Reading a minibinder interface on a DUF222 protein

An aspartate flanked by two arginines sits on a helix of the target, a DUF222 domain-containing protein from Nonomuraea. Nearby lie a cluster of glutamates and a small nonpolar patch. A helical minibinder of 78 residues faces this site, mainly with its second and third helices. All structures and binding effects here come from computational prediction, not from experiments.

Target sequence: MTQDGDAGVPGSLAKVLADVAAERAAQDARWGTQVLPDGTGGDRAVAESGVARHATDTAAREGALTWRHVLAEEVLEAFAETEPGRLRAELVQVAAVAVKWAQALDRRPSGRPGSTTGVPP

Starting binder sequence: DYYYYYFLSPEERREYERRSLRRQILQIIYELEDTAEYIISSAESGSMSPQWRRFFRERYKKGLRRLLRLVERYEAVQ

Here is the predicted structure of the unmutated complex.
Amino acid sequence: MTQDGDAGVPGSLAKVLADVAAERAAQDARWGTQVLPDGTGGDRAVAESGVARHATDTAAREGALTWRHVLAEEVLEAFAETEPGRLRAELVQVAAVAVKWAQALDRRPSGRPGSTTGVPP
Amino acid sequence: DYYYYYFLSPEERREYERRSLRRQILQIIYELEDTAEYIISSAESGSMSPQWRRFFRERYKKGLRRLLRLVERYEAVQ
């Protein structure tokens, strides 16, 4: 699959993915391959994910949903996950929300904040 | 938390896991009921846009998938 021509378009998926790839390359240049335990799981992490889900649902019902709500929920769901396949899937979703948010910022006219009404994320 | 867990016997670990999973299952069931009530009441009042209806439908589906995974994990601990 080729994403020709899209990387130079502000707000495009290709542009943000190119930026992410560049940051990943810079991280490798600075730190090399790192080995760390996941640090996920436990009752506290599970409880925190539930609180985040509730906050997202509440904000959505009140017309006050933000990108911060959506990303925080995904991150905390990942923190509650211990099975490697499930954790990887959650991390892909975390990355996807962050990318979508960056695209939204790139498409936003300068100086105008995003709206929390009208259209869900 | 994790340090204490590692000193448990295998059966004590399984019992800890069962209780944790039970709480998670019951919590998700509560959340599904609450979401379903919101979707239904909003549809009856006509107060929700099609886009927001889709948003909450997708959240309900995600909750269902989470419940299924939790039940599967609970059975695996048995």

Each trial makes mutations in the binder and is compared with the baseline, the best design so far. Mutations carry forward only when their variant becomes the baseline.

Q: Trial 1 combines Ile28Trp, Phe56Tyr and Arg66Asn. Ile28 grazes target Arg53, Phe56 rests on target Ala60 and Arg61, and Arg66 lies against target Arg53 while forming a salt bridge with Glu77. What happens?

A: The set is predicted to be very harmful. The variant cannot be placed reliably on the target, so no single mutation can be blamed.

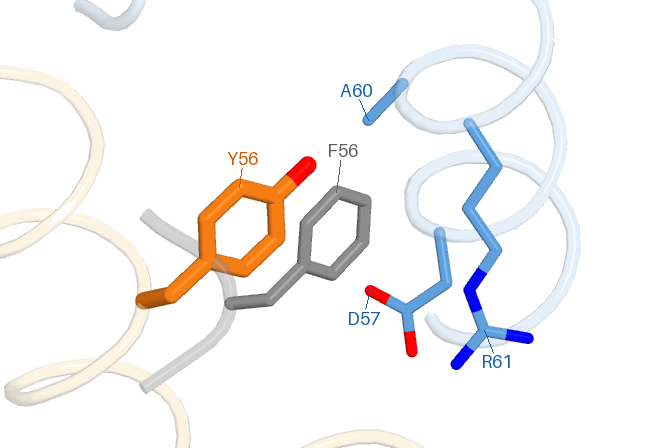
Phe56Tyr is shown near target Asp57, Ala60 and Arg61, with the old side chain gray, the new one orange and target residues blue. The close-ups each come from a single predicted structure, whose polar contacts are dashed; the description keeps to bonds found in a majority of the models.

Q: Binder Glu31, on the second helix, forms a salt bridge with target Arg53. How does Glu31Val fare in trial 2?

A: It ranks far lower, and no dependable binding arrangement emerges. Valine is short and uncharged, so the likely cause is the lost pairing with the arginine.

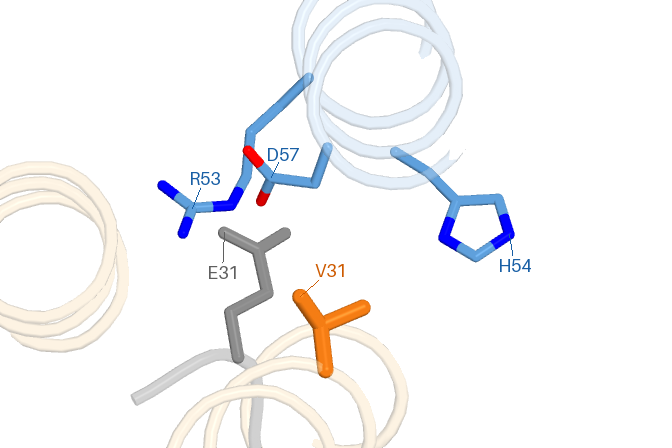
Glu31Val is shown with target Arg53, His54 and Asp57.

Q: One turn along, binder Thr35 only brushes target Asp57 and Arg61. What does Thr35Arg do in trial 3?

A: The modelled interface improves, and this variant becomes the baseline. Arg35 forms a salt bridge with target Asp57, which apparently outweighs its closeness to the positive target Arg53. Binder Arg66 no longer rests against that arginine.

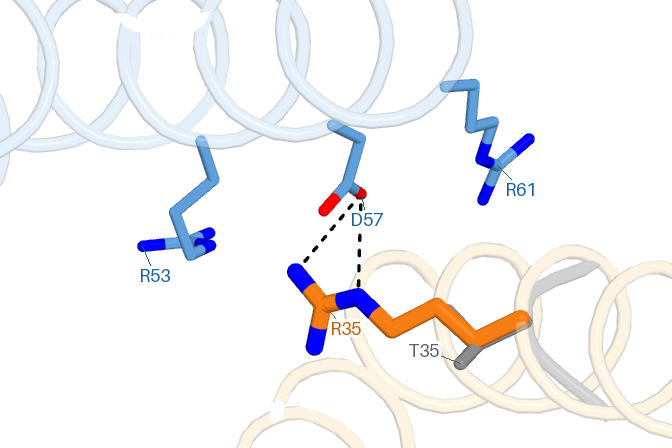
Thr35Arg is shown with target Arg53, Asp57 and Arg61.

Q: Trial 4 makes Phe56Glu, Arg59Tyr and Arg69His on the third helix. Phe56 covers target Ala60 and Arg61, Arg59 touches target Thr56 and pairs with Asp57 and Glu73, and Arg69 leans on target Arg86. What follows?

A: The combination is predicted to be severely damaging, leaving the binder's placement uncertain. Losing aromatic packing and salt bridges together could explain this, though their shares are unknown.

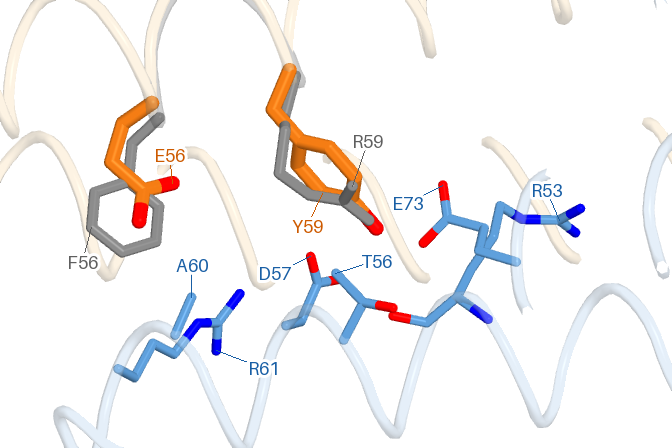
Arg59Tyr and Phe56Glu are laid onto the earlier design's pose, near target Thr56, Asp57, Ala60, Arg61 and Glu73.

Q: Trial 5 joins Tyr2Asp with Lys62Arg. In this baseline Tyr2 has no lasting target contact, while Lys62 pairs with target Glu74 and Glu77. Does the ranking move?

A: Hardly, as the pair is predicted to be neutral. Asp2 finds no partner, and Arg62 keeps the same salt bridges, suggesting that either positive side chain suits these glutamates.

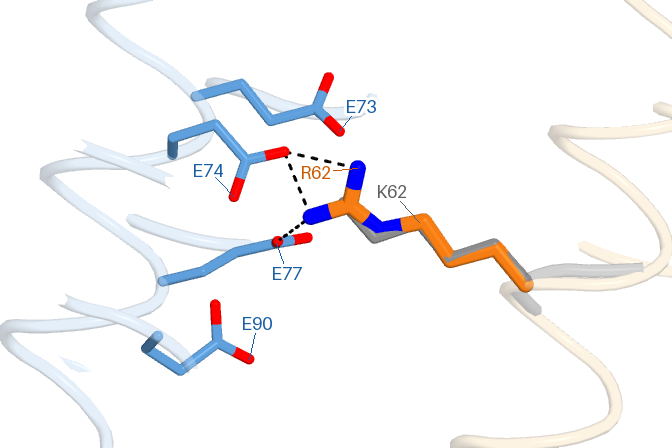
Lys62Arg is shown with target Glu73, Glu74, Glu77 and Glu90.

Q: Trial 6 makes Tyr2Asp alone, at that unengaged position on the first helix. What is the effect?

A: It is predicted to be harmless but brings no gain, probably because aspartate also makes no stable contact with the target.

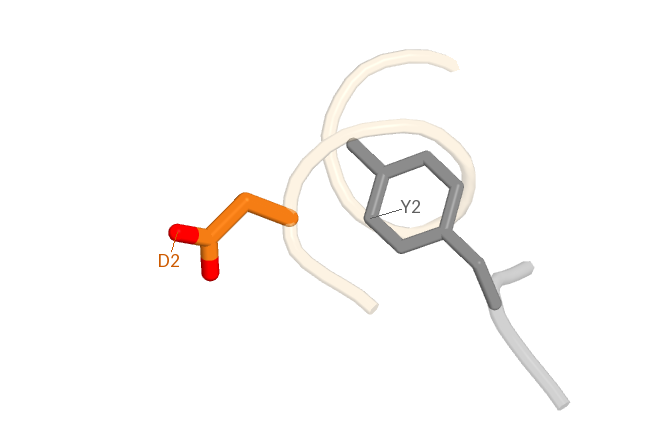
Tyr2Asp is shown with the old binder laid onto the new pose and no target residue near enough to draw.

Q: Binder Arg35 pairs with target Asp57 and sits near Arg53. How does Arg35Tyr compare in trial 7?

A: The modelled interface deteriorates sharply. Tyr35 lies against target Asp57 and hydrogen bonds to it, while binder Arg59 loses its packing against target Thr56. A neutral hydrogen bond seems a poor substitute for a charge pair here.

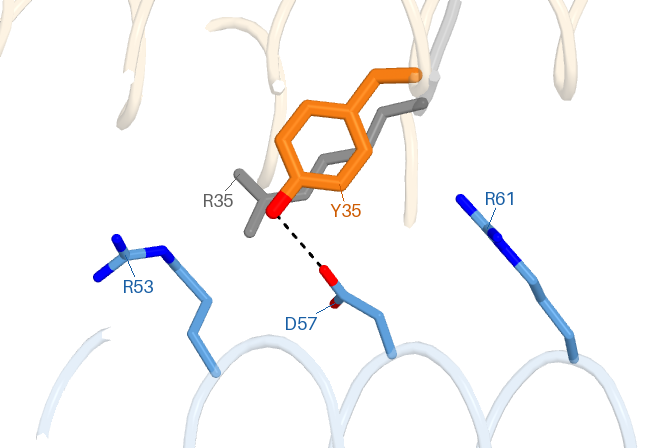
Arg35Tyr is shown with target Arg53, Asp57 and Arg61.

Q: Trial 8 brings Tyr16His, Ser41Glu and Arg73Asp. Tyr16 hydrogen bonds to target Asp43, Ser41 has no regular partner, and Arg73 pairs with target Glu81 close to Arg86. What results?

A: The variant ranks about level with the baseline. His16 only grazes target Asp43, Glu41 stays free, Asp73 forms a salt bridge with target Arg86, and binder Arg66 settles against target Arg53 again. One charge pair may simply replace another.

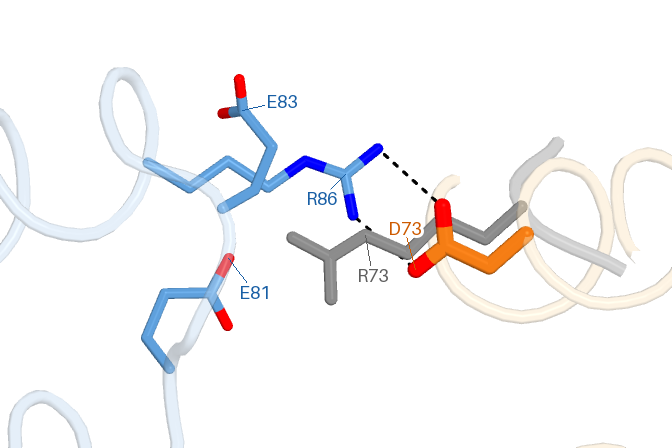
Arg73Asp is shown with target Glu81, Glu83 and Arg86.

Q: Trial 9 makes Tyr16Phe and Arg73Thr, again replacing the partners of target Asp43 and Glu81. How does this pair do?

A: It is predicted to be deleterious. Neither new residue holds a target contact. Unlike in trial 8, the lost polar interactions get no replacement, which may explain the difference.

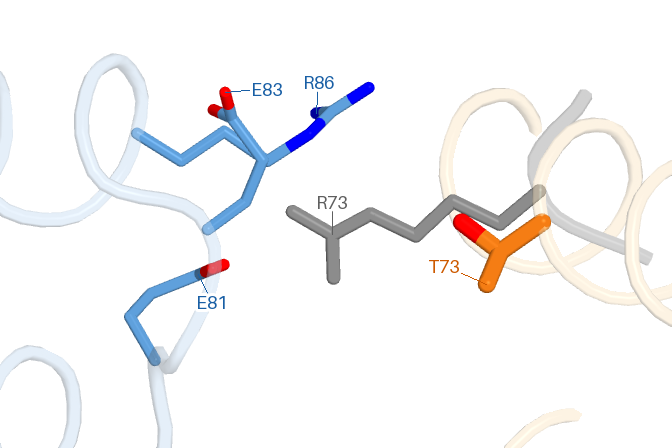
Arg73Thr is shown with target Glu81, Glu83 and Arg86.

Q: Binder Tyr38, on the second helix, lies against target Arg61. What comes of Tyr38His in trial 10?

A: The variant ranks lower. His38 still meets target Arg61, and binder Glu31 and Arg35 gain packing against target Arg53 and Asp57, so the contacts do not explain the drop. Perhaps the larger tyrosine ring covers arginine better.

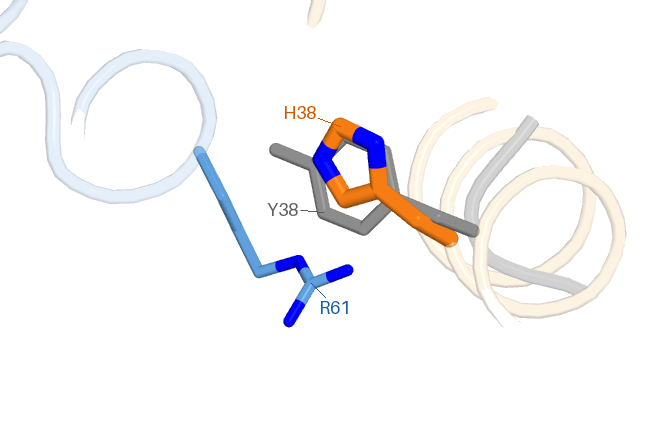
Tyr38His is shown with target Arg61.

Q: Binder Phe55, on the third helix, sits on the nonpolar patch of target Ala60, Leu65, Pro120 and Pro121. What does Phe55Trp change in trial 11?

A: It is predicted to be tolerated, and the baseline stays. Trp55 reaches target Thr56 but gives up Pro121, and binder Arg59 gains a hydrogen bond to the backbone of target Arg53. The patch appears to accept either ring.

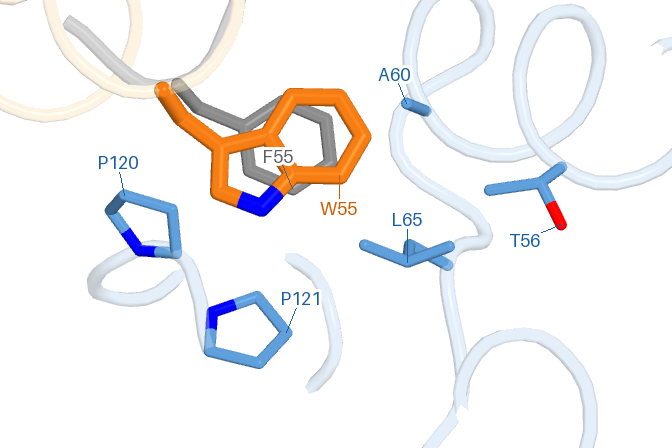
Phe55Trp is shown with target Thr56, Ala60, Leu65, Pro120 and Pro121.

Q: Trial 12 combines Arg35His, Phe56Tyr and Arg73Ala. The arginines pair with target Asp57 and Glu81 respectively, and Phe56 rests on target Ala60 and Arg61. Where does the variant rank?

A: It ranks much lower. His35 merely skims target Asp57 and Arg61, Tyr56 keeps only target Ala60, and Ala73 has no partner. Losing Arg35 is a plausible cause given trial 7, but the other mutations may contribute.

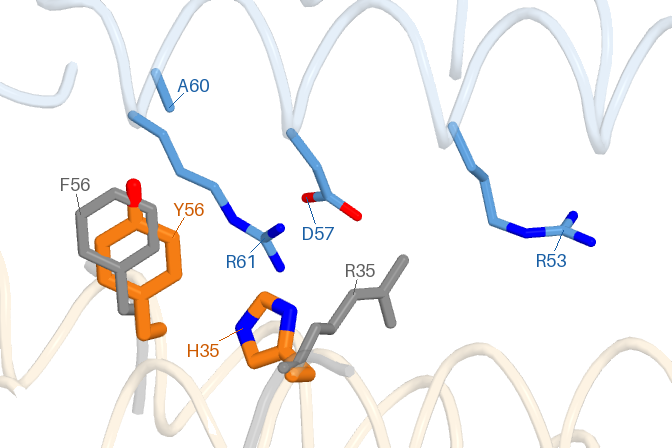
Arg35His and Phe56Tyr are shown with target Arg53, Asp57, Ala60 and Arg61.

Q: Trial 13 couples Phe56Trp with Lys62Arg. Phe56 contacts target Ala60 and Arg61, and Lys62 bridges to target Glu74 and Glu77. What is the outcome?

A: The pair is predicted to be beneficial, and both mutations enter the baseline. Trp56 extends its packing to target Asp57, while Arg62 keeps the existing salt bridges. Binder Glu31 and Arg35 now press against their partners, and binder Arg59 hydrogen bonds to the backbone of target Arg53. Trial 5 hints that the larger ring matters more than Arg62, although Phe56Trp is not tested alone.

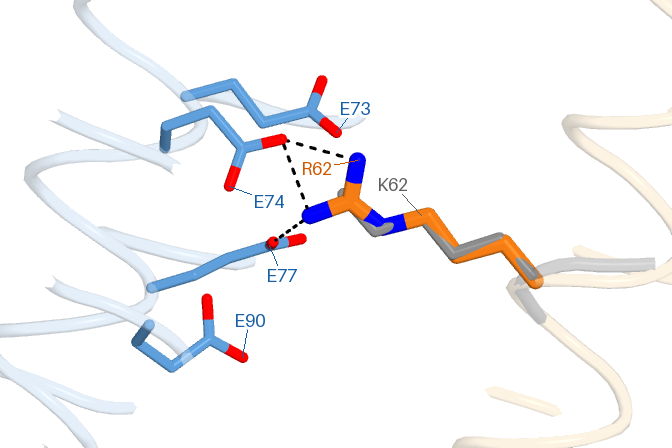
Lys62Arg is shown beside target Glu73, Glu74, Glu77 and Glu90.

Q: Trial 14 makes Tyr16His, Ile28Thr and Phe55Trp. Tyr16 hydrogen bonds to target Asp43, Ile28 brushes target Arg53, and Phe55 covers the nonpolar patch. How do they fare together?

A: They are predicted to be advantageous, and all three join the baseline. His16 scarcely reaches target Asp43, Thr28 has no stable contact, and Trp55 again trades target Pro121 for Thr56. Binder Arg62 gains a salt bridge to target Glu73, while binder Arg66 loses its own to target Glu77. Phe55Trp alone is neutral on the earlier baseline, and the source of the gain remains unclear.

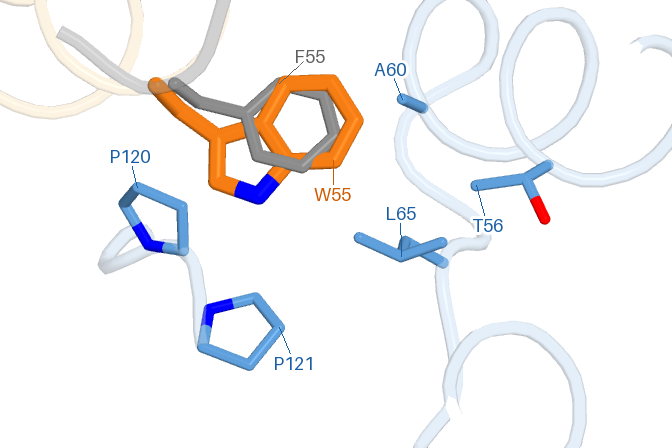
Phe55Trp is shown beside target Thr56, Ala60, Leu65, Pro120 and Pro121.

Q: Trial 15 introduces Tyr6Gln, Glu15Ala and Glu17Arg on the first two helices, at positions without persistent target contacts. What happens?

A: The set is predicted to be neutral, probably because the new side chains do not engage the target either. Binder Asp34 comes near the like-charged target Asp57 at no evident cost.

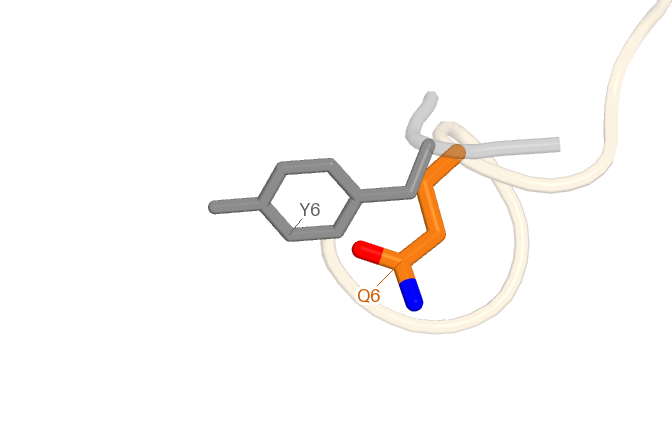
Tyr6Gln is shown with no target residue near enough to draw.

Q: Trial 16 applies Tyr2Asp to the current baseline, where Tyr2 still lacks a regular partner. How does it rank here?

A: It ranks about the same. Asp2 grazes target Asp43, and binder Asp1 no longer sits close to that negative charge. These peripheral shifts seem to count for little.

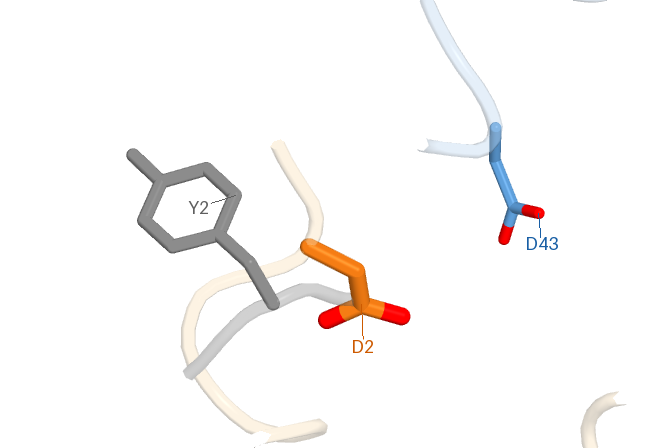
Tyr2Asp is shown with target Asp43.

Q: Binder Arg23, on the second helix, forms a salt bridge with target Asp43. What does Arg23Gly do in trial 17?

A: It is predicted to be tolerated, with no gain. The salt bridge disappears, and glycine generally weakens helices, so this pairing at the edge of the site probably contributes little.

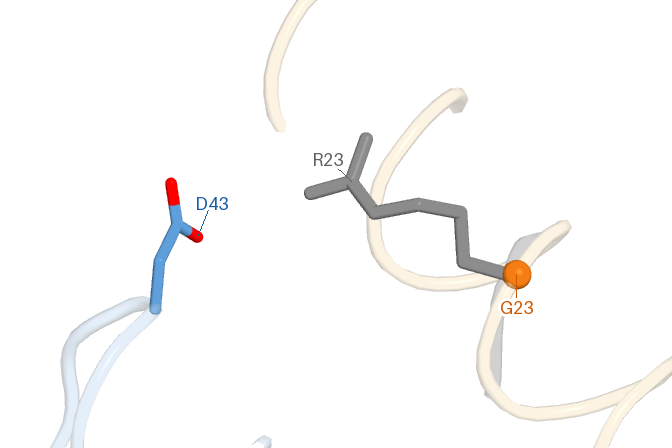
Arg23Gly is shown with target Asp43.

Q: Trial 18 pairs Tyr2Asp with Arg69Ile. Tyr2 is unengaged, and Arg69 lies against the like-charged target Arg86. What is the result?

A: The modelled interface holds about level. Asp2 touches target Gly42 and hydrogen bonds to the backbone of Asp43, replacing binder Asp1 near that charge. Ile69 hardly reaches target Arg86, so reduced repulsion may offset lost packing.

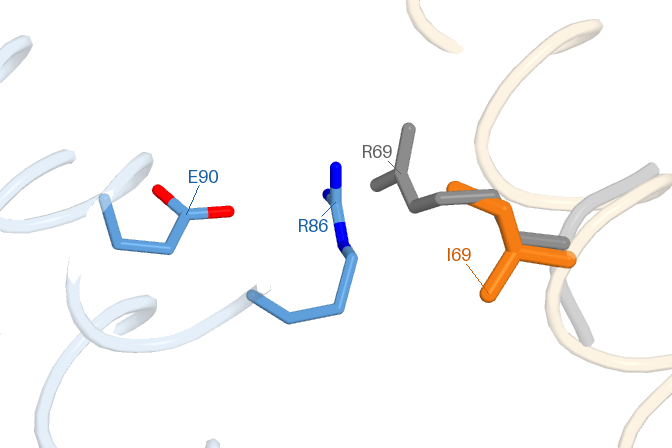
Arg69Ile is shown with target Arg86 and Glu90.

Q: Trial 19 makes Glu31Ser and Arg62Leu. Glu31 lies along target Arg53 in a salt bridge, and Arg62 pairs with target Glu73, Glu74 and Glu77. How does the variant compare?

A: It is predicted to be harmful. Ser31 only brushes target Asp57, Leu62 has no lasting contact, and binder Arg35 loses its packing against target Asp57. The missing salt bridges are the likely cause, though the two mutations cannot be separated.

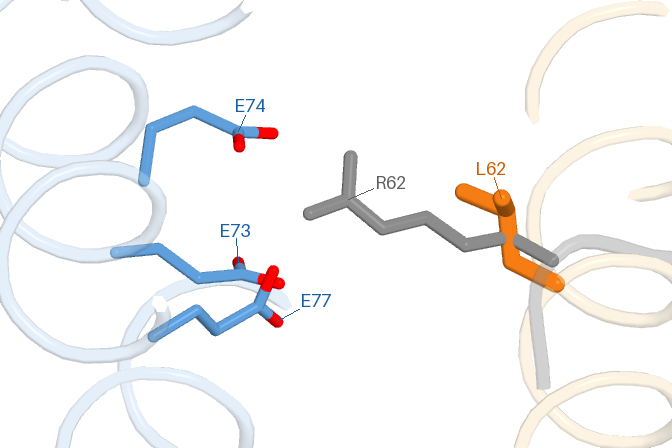
Arg62Leu is shown with target Glu73, Glu74 and Glu77.

The best design overall is the baseline from trial 14, carrying Tyr16His, Ile28Thr, Thr35Arg, Phe55Trp, Phe56Trp and Lys62Arg. It ranks far higher than the starting binder, and its interface is predicted with confidence.

Final binder sequence: DYYYYYFLSPEERREHERRSLRRQILQTIYELEDRAEYIISSAESGSMSPQWRRWWRERYKRGLRRLLRLVERYEAVQ

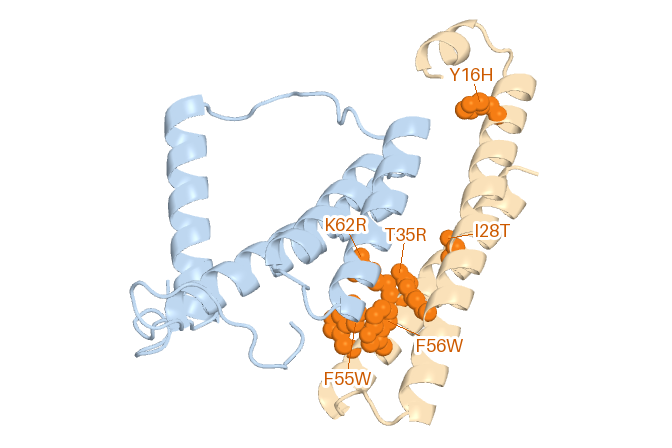
The whole final complex is shown with the target pale blue, the binder pale orange and side chains that differ from the start as orange spheres.

The predictions favor a binder that matches the alternating charges on the target's helix. The clearest evidence, from single mutations, supports glutamate at binder position 31 facing target Arg53, arginine at 35 facing target Asp57, and tyrosine at 38 against target Arg61. The best design also presents Arg59 and Arg62 to the target's acidic cluster around Glu73, although these positions change only alongside others.

Beside those charges, the predictions favor large aromatic rings: phenylalanine or tryptophan at binder position 55 over target Ala60, Leu65 and Pro120, and probably tryptophan at 56 across target Asp57, Ala60 and Arg61. Binder positions 2, 6, 15, 17 and 23 appear permissive, and 73 may accept either charge if it keeps a partner. The changes to avoid are uncharged replacements at 31 or 35, histidine at 38 and, less certainly, removing the positive charge at 59 or 62 or placing tyrosine or glutamate at 56.